The target was the S1 motif domain of polyribonucleotide nucleotidyltransferase from Treponema pallidum. The site lay across several of its strands and their adjoining loops, where exposed hydrophobic side chains sat among charged ones.

Target sequence: GRVYQGVVKRIVEFGAFVEIFPGKEGLCHVSKLSRSRVSKVSDVLQEGQRICVKLIDIDRMGRLNLSYI

The starting design was a 92-residue minibinder: QMYVFKDSKGQLYTRREFSYLLDFIREFFKDNPKIKEFLKENINKEGVKDDFDKFIEKNYGDDFEVKKDVRILKQFLDGLRNSPEMKEILNQ

Co-folded model of the target and the binder:
């Protein structure tokens, strides 16, 4: 897992979509926003926020799974 | 920009974003097979949301983590009821 700076592009109930390269987004799942389970993504993150994320994996469809640091 | 799914708040999802939602659902059902079976039998029945609430309270009343994931799932349930992707997940 490499660490990247990304921008929160979109918040949904199950996580945040974070752009780490132009046109390349990954999901930071709600369970990966802190060591404690978070009730709402918007309590921790805002759209437009710059955050550091760790790339957990890239699946066979090219989808990026991210963890908030 | 093709959108393939709309949630109860009117938010639109691309094919890629929807695939993440489906994976959330798959993982939740893997961890909670009784909930999967309830929805398999009841998702298309009238009053399903009320019956689901009763089922969750009876079987998971003190499980705050399950209840949080149920709240998330319920937001998408109306849009998922007739989707072929949800039918596939429930029948696997």
């Amino acid at each position: 897992g490499r660490v990247y700076q990304g921008v929160v592009k979109r918040i949904v109930e199950f996580g945040a979509f974070v752009e780490i390269f132009p046109g390349k987004e990954g999901l930071c799942h709600v369970s990966k926003l802190s060591r404690s389970r978070v009730s709402k993504v918007s309590d921790v993150l805002q759209e437009g926020q710059r955050i550091c994320v760790k790339l957990i994996d890239i699946d066979r469809m090219g989808r990026l799974n991210l963890s908030y640091i | 920009q093709m959108y393939v799914f709309k949630d109860s708040k009117g938010q639109l999802y691309t094919r890629r974003e929807f695939s993440y939602l489906l994976d959330f659902i798959r993982e939740f059902f893997k961890d909670n097979p009784k909930i999967k079976e309830f929805l398999k039998e009841n998702i298309n029945k009238e009053g399903v949301k009320d019956d689901f609430d009763k089922f969750i309270e009876k079987n998971y009343g003190d499980d705050f983590e399950v209840k949080k994931d149920v709240r998330i799932l319920k937001q998408f349930l109306d849009g998922l009821r007739n989707s072929p992707e949800m039918k596939e997940i429930l029948n696997q």

On the target, V12, F14, F17 and L27 supplied the hydrophobic surface, with R10, E13, E25, R37 and R63 providing charges around it. The binder met this site with its second strand, its first and fourth helices, and one loop residue. All structures and binding effects here came from computation, with no experimental measurement. Each variant added one mutation to the reference, meaning the best design up to that point.

## Variant 1: F76Y

F76Y, in the binder's fourth helix, came out ahead in the prediction and became the reference. The phenylalanine had rested against target E13 and F14. Tyrosine kept both contacts and added a hydrogen bond to the E13 backbone, which probably explained the gain, even though binder E65 stopped packing against target R37.

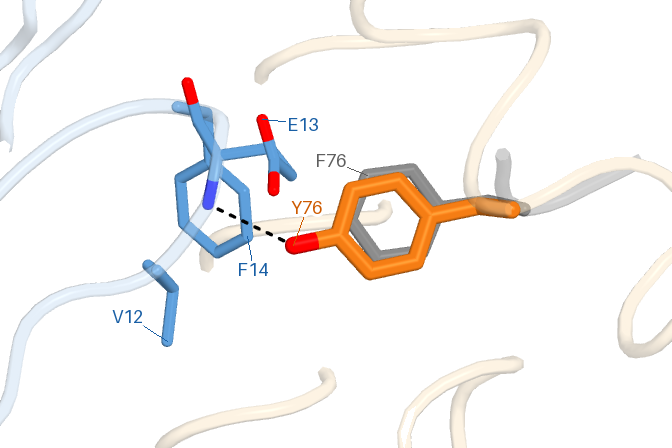
F76Y beside target V12, E13 and F14, with the old side chain gray, the new one orange and target residues blue. These views use one predicted model apiece and draw its polar contacts as dashes; the text goes by what most predictions agree on, which may be fewer bonds.

## Variant 2: Y13E

Y13E was predicted to be very harmful. In the starting model, this tyrosine on the binder's second strand covered target V12 and F14, whereas the glutamate variant could not be placed reliably. Trading an aromatic ring for a charge beside hydrophobic residues was a likely cause.

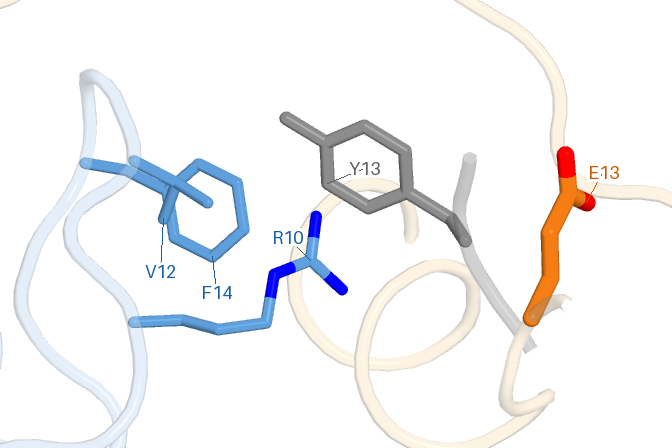
Y13E laid onto the earlier design's pose, with target R10, V12 and F14.

## Variant 3: Y76I

Y76I came out far behind in the prediction, with no dependable binding arrangement. Isoleucine is hydrophobic, but it is short and lacks a hydroxyl. It could not make the tyrosine's hydrogen bond to the backbone of target E13, and presumably fitted less well against target F14.

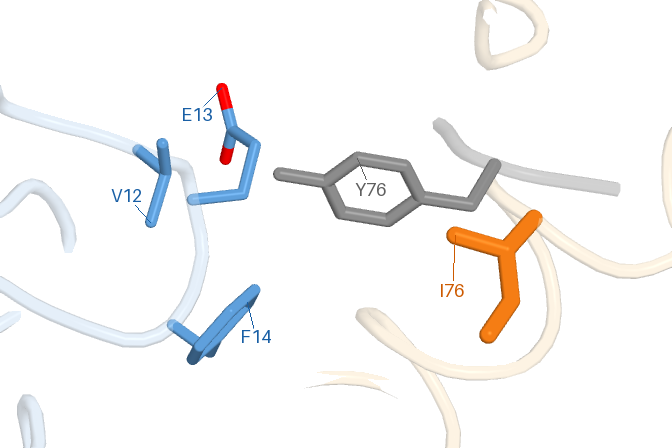
Y76I with target V12, E13 and F14.

## Variant 4: Y13W

Y13W was expected to reduce affinity sharply. Although tryptophan kept an aromatic side chain on the second strand, the modelled complex became uncertain. The space by target V12 and F14 may have suited a single ring and left too little room for two fused ones.

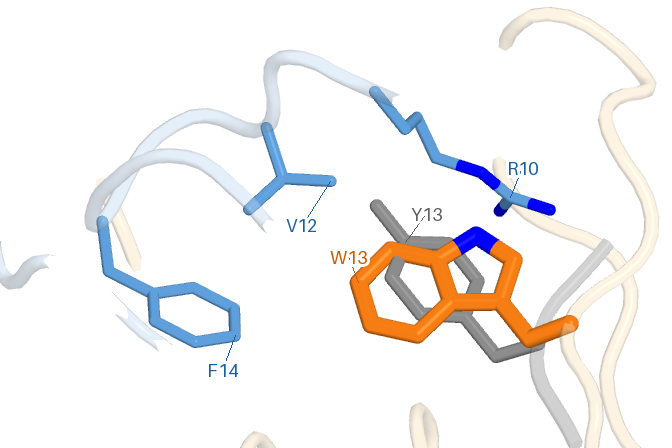
Y13W near target R10, V12 and F14.

## Variant 5: F64Y

F64Y, in the fourth helix, was predicted to be harmless but offered no advantage, so it was not kept. Phenylalanine had leaned on target R37, while tyrosine found no consistent partner. Binder K68 and D69 picked up contacts with that arginine, including a salt bridge from D69, which may have offset the loss.

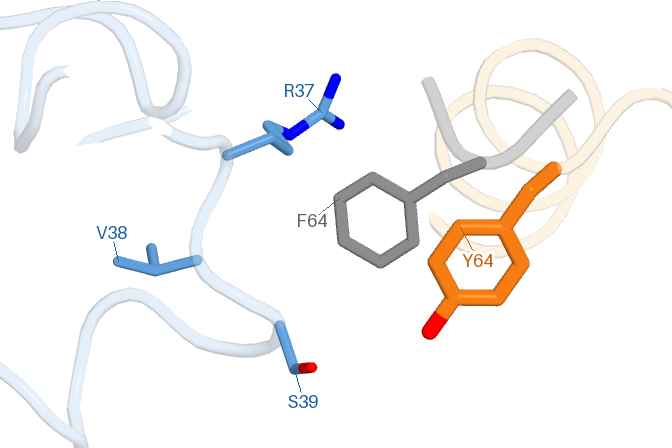
F64Y alongside target R37, V38 and S39.

## Variant 6: K9N

The loop mutation K9N left predicted affinity about the same, and the reference stood. The lysine's salt bridge to target E13 disappeared, and asparagine made no lasting contact. Binder Q11 gained a hydrogen bond to target R10, so either that compensated or the salt bridge had contributed little.

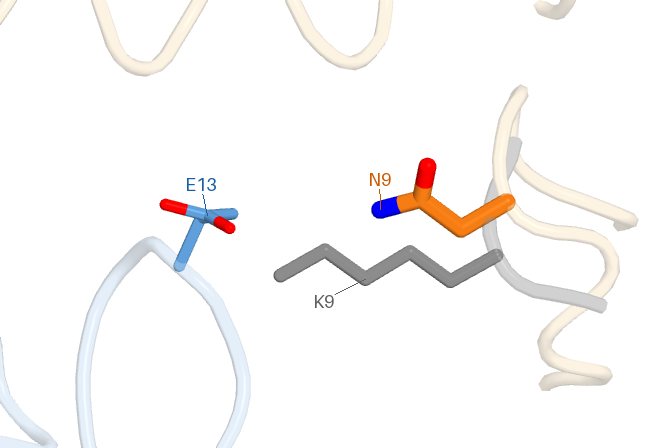
K9N and target E13.

## Variant 7: R16W

R16W, in the first helix, finished level with the reference in the prediction and was set aside. Arginine had hydrogen-bonded to the backbone of target G62, and tryptophan instead lay against target G62 and R63. A polar contact had apparently been exchanged for packing of similar value.

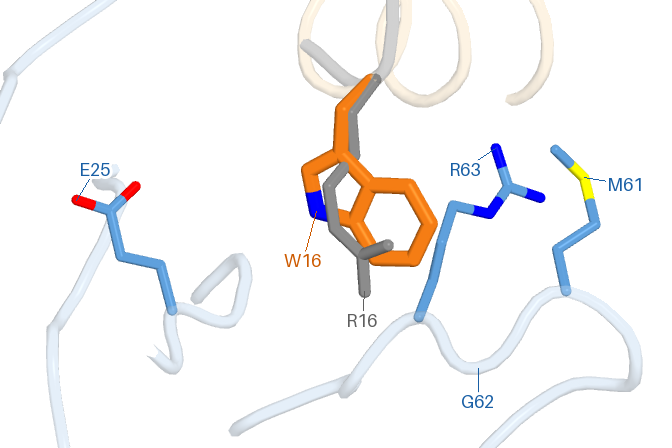
R16W among target E25, M61, G62 and R63.

## Variant 8: Q75R

No real change in affinity was expected from Q75R, and it was not retained. Arginine preserved this fourth-helix position's packing against target E13 and added a salt bridge to it. However, binder K9 lost its own bridge to E13, suggesting that the glutamate had merely switched partners.

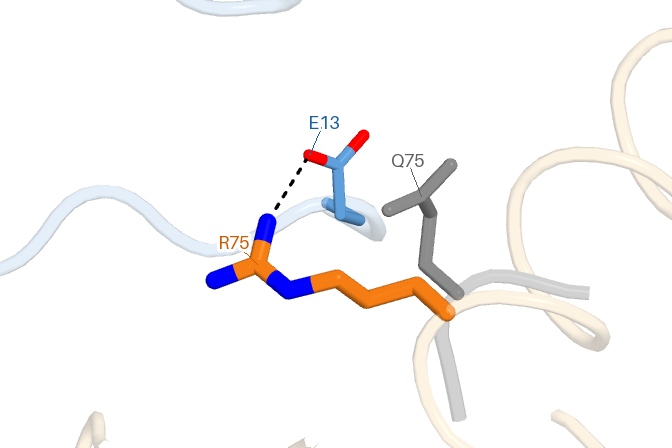
Q75R next to target E13.

## Variant 9: Y76R

Y76R was predicted to be severely harmful, leaving no trustworthy complex to inspect. Arginine can donate hydrogen bonds, but its flexible, charged side chain was probably a poor substitute for a ring that lay against target F14 while holding a hydroxyl to the backbone of target E13.

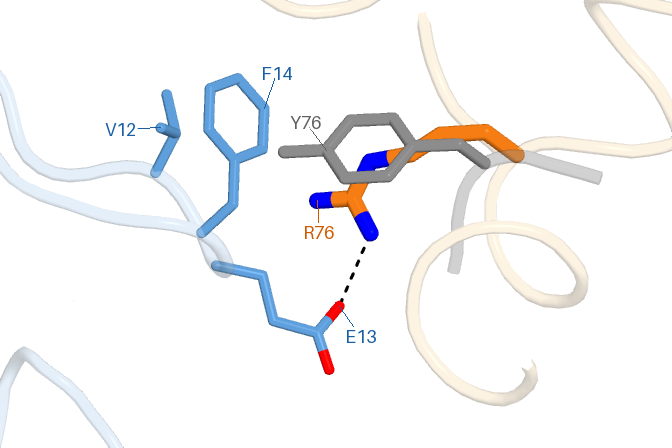
Y76R with target V12, E13 and F14.

## Variant 10: Q75V

Q75V was expected to enhance affinity, and it joined F76Y in the reference. Both glutamine and valine packed against target E13, so the contacts did not explain the improvement. One possibility was that valine, with fewer rotatable bonds, gave up less freedom in making that contact.

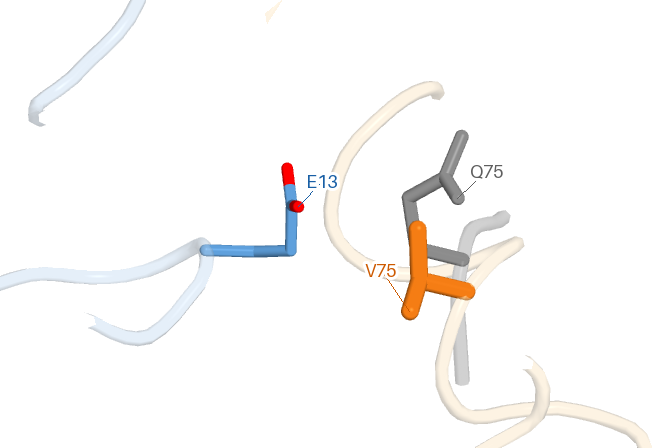
Q75V beside target E13.

## Variant 11: I72V

I72V fell behind the new reference in the prediction. Valine still touched target E13 and F14 from the fourth helix, but with one carbon fewer it probably filled the space less snugly. Binder E17 also ceased to sit near the like charge of target E25, which did not rescue the variant.

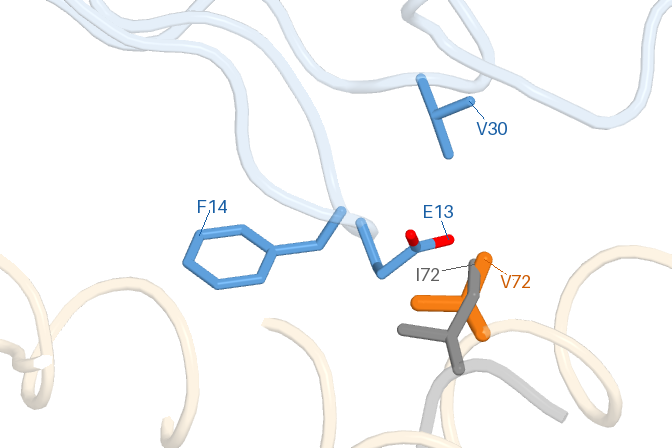
I72V with target E13, F14 and V30.

## Variant 12: I72F

A large drop in affinity was predicted for I72F. The ring touched target E13 but lost F14. Binder R71 also lost its salt bridge to target E13 and its hydrogen bond to the S39 backbone, and binder F64 came away from target R37. The extra bulk seemed to have disturbed the seating of the fourth helix.

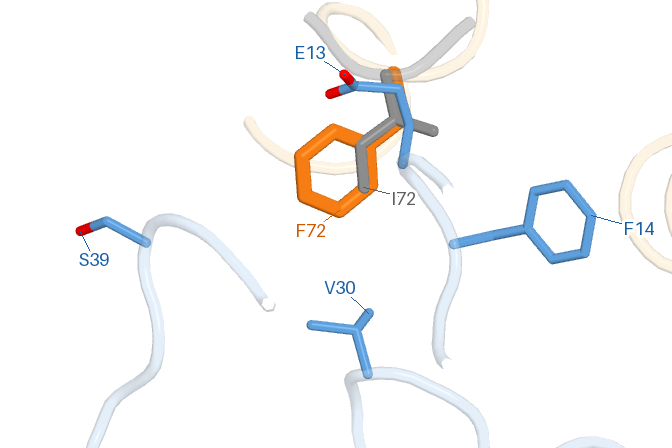
I72F among target E13, F14, V30 and S39.

## Variant 13: Y20I

Y20I, in the first helix, came out far behind in the prediction. Tyrosine had nestled among target F14, F17, L27 and R63 and hydrogen-bonded to the backbone of target L64. Isoleucine retained only F14 and R63, apparently lacking the reach for the rest of the patch, and the hydrogen bond was gone.

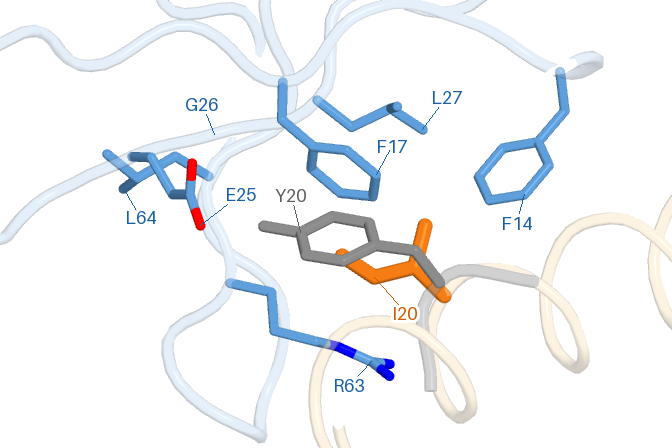
Y20I with target residues including F14, F17, L27, R63 and L64.

## Variant 14: E17K

Reversing a first-helix charge with E17K was predicted to be very harmful. The glutamate had formed a salt bridge with target R10 and touched target F17, despite lying near the negative target E25. Lysine gave no reliable binding mode. It might have suited E25, but replacing attraction to R10 with repulsion probably mattered more.

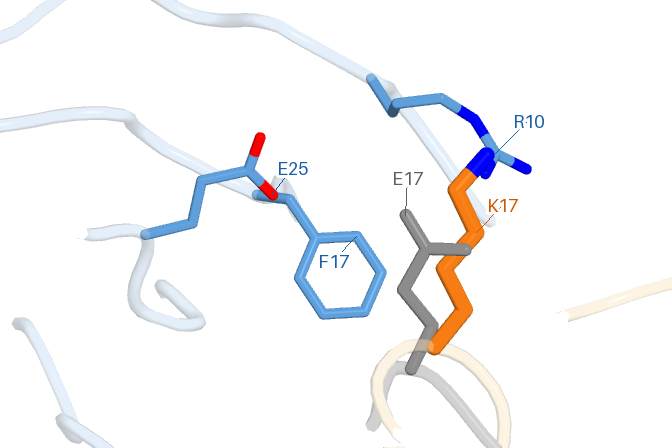
E17K laid onto the earlier design's pose, with target R10, F17 and E25.

## Variant 15: Q11M

Q11M was neutral in the prediction, so glutamine stayed. On the binder's second strand, a hydrogen bond to target R10 gave way to packing against the same residue. Arginine offers both a polar tip and a hydrocarbon stem, and either kind of contact seemed adequate here.

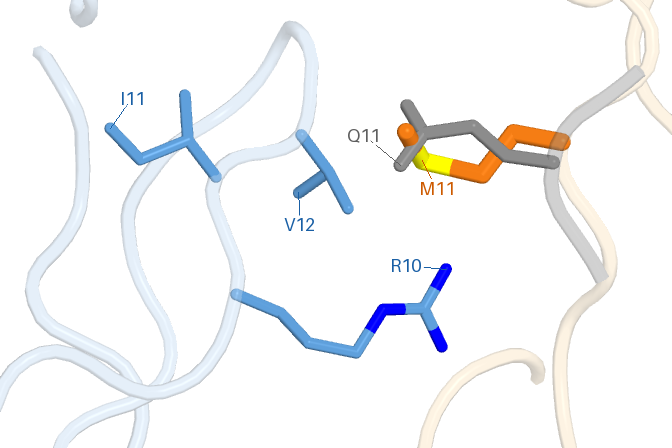
Q11M near target R10, I11 and V12.

## Variant 16: K68R

K68R was predicted to be helpful and was carried forward with F76Y and Q75V. Lysine had only grazed target V38 and S39, whereas arginine settled against target V30 and S39. Binder F64 also gained packing against target V38 and S39. The longer side chain and its flat tip may have seated the fourth helix better along these loops.

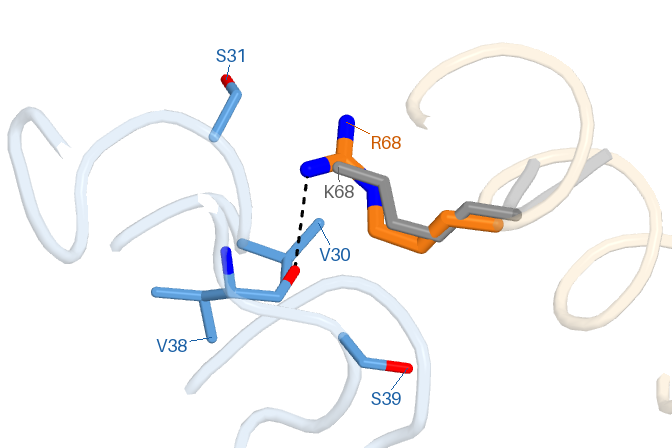
K68R with target V30, S31, V38 and S39.

## Variant 17: Y20M

Y20M was expected to reduce affinity. Methionine reached target F17, L27 and R63 but lost F14 and the hydrogen bond to L64, while binder S19 lost its backbone hydrogen bond to target R63. The predicted setback was milder than with isoleucine, plausibly because the longer chain covered more of the hydrophobic patch.

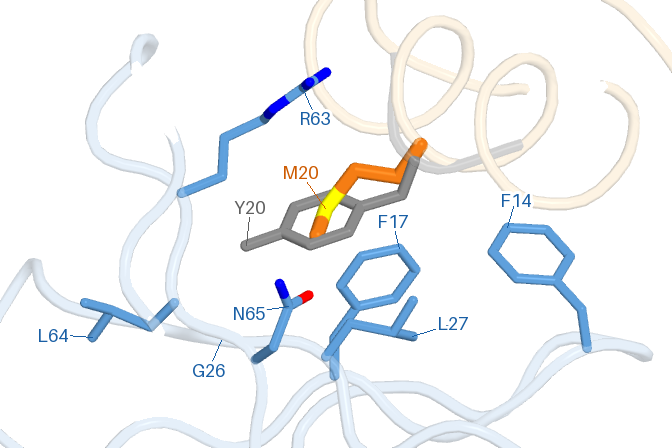
Y20M with target residues including F14, F17, L27, R63 and L64.

## Variant 18: F24M

The prediction for F24M roughly matched the reference, which kept its phenylalanine. Both side chains reached from the first helix to target F14 and H29, and binder D23 gained packing against target R63 in the variant. A flexible hydrophobic chain appeared able to stand in for this ring.

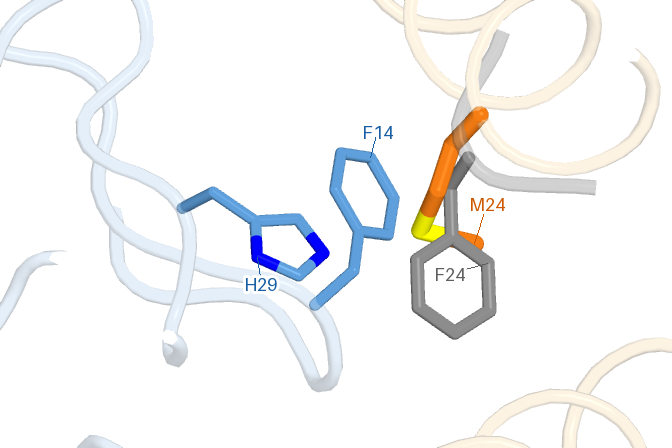
F24M beside target F14 and H29.

## Variant 19: Y13F

Y13F was predicted to be harmless, though it did not displace the reference. Tyrosine there touched target V12, while phenylalanine touched both V12 and F14, and binder Q11 gained a hydrogen bond to the backbone of target I11. Alongside Y13E and Y13W, this suggested that the size of the ring mattered and the hydroxyl was dispensable.

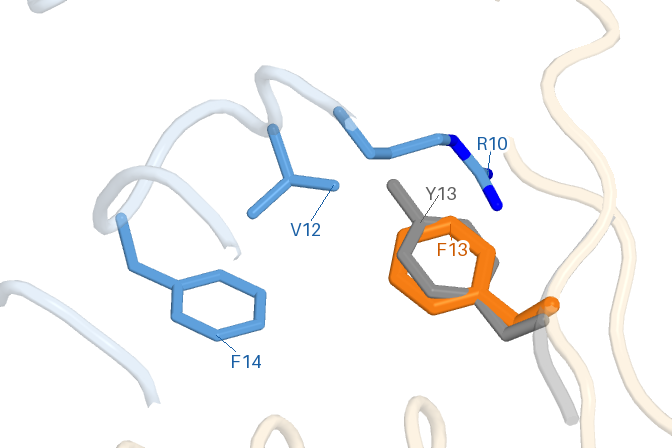
Y13F near target R10, V12 and F14.

## The overall result

The best design combined F76Y, Q75V and K68R, all in the fourth helix. It came out far ahead of the start in the prediction, and its interface was modelled with confidence.

Final sequence: QMYVFKDSKGQLYTRREFSYLLDFIREFFKDNPKIKEFLKENINKEGVKDDFDKFIEKNYGDDFEVKRDVRILKVYLDGLRNSPEMKEILNQ

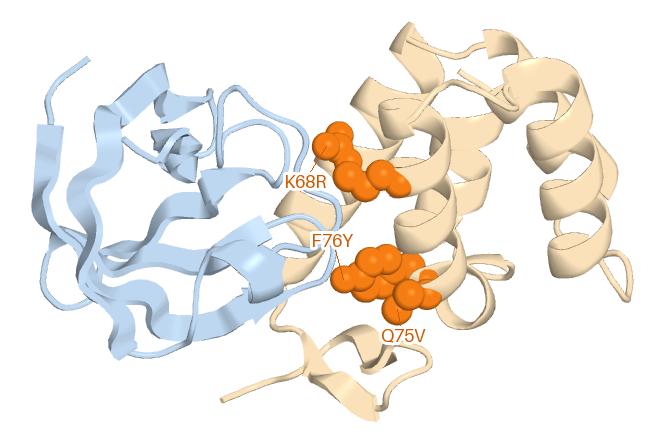
The whole final complex, with the target pale blue, the binder pale orange and side chains that differ from the start as orange spheres.

The predictions favored closely fitted side chains around target V12, E13, F14 and F17. Tyrosine did best at binder positions 20 and 76, where it combined ring packing with a hydrogen bond to the target backbone. Binder position 13 suited either tyrosine or phenylalanine, and position 72 preferred isoleucine to a smaller or larger replacement. Around these, the models favored binder glutamate at 17 facing target R10, arginine at 68 against target V30 and S39, and valine at 75 against target E13.

Binder positions 9, 11, 16, 24 and 64 each tolerated the one alternative tried, and a new salt bridge from position 75 brought no predicted gain. The changes to avoid, on this evidence, were a positive charge at binder position 17, a charged residue in place of the ring at 13 or 76, a non-aromatic side chain at 20 or 76, and extra bulk at 13 or 72.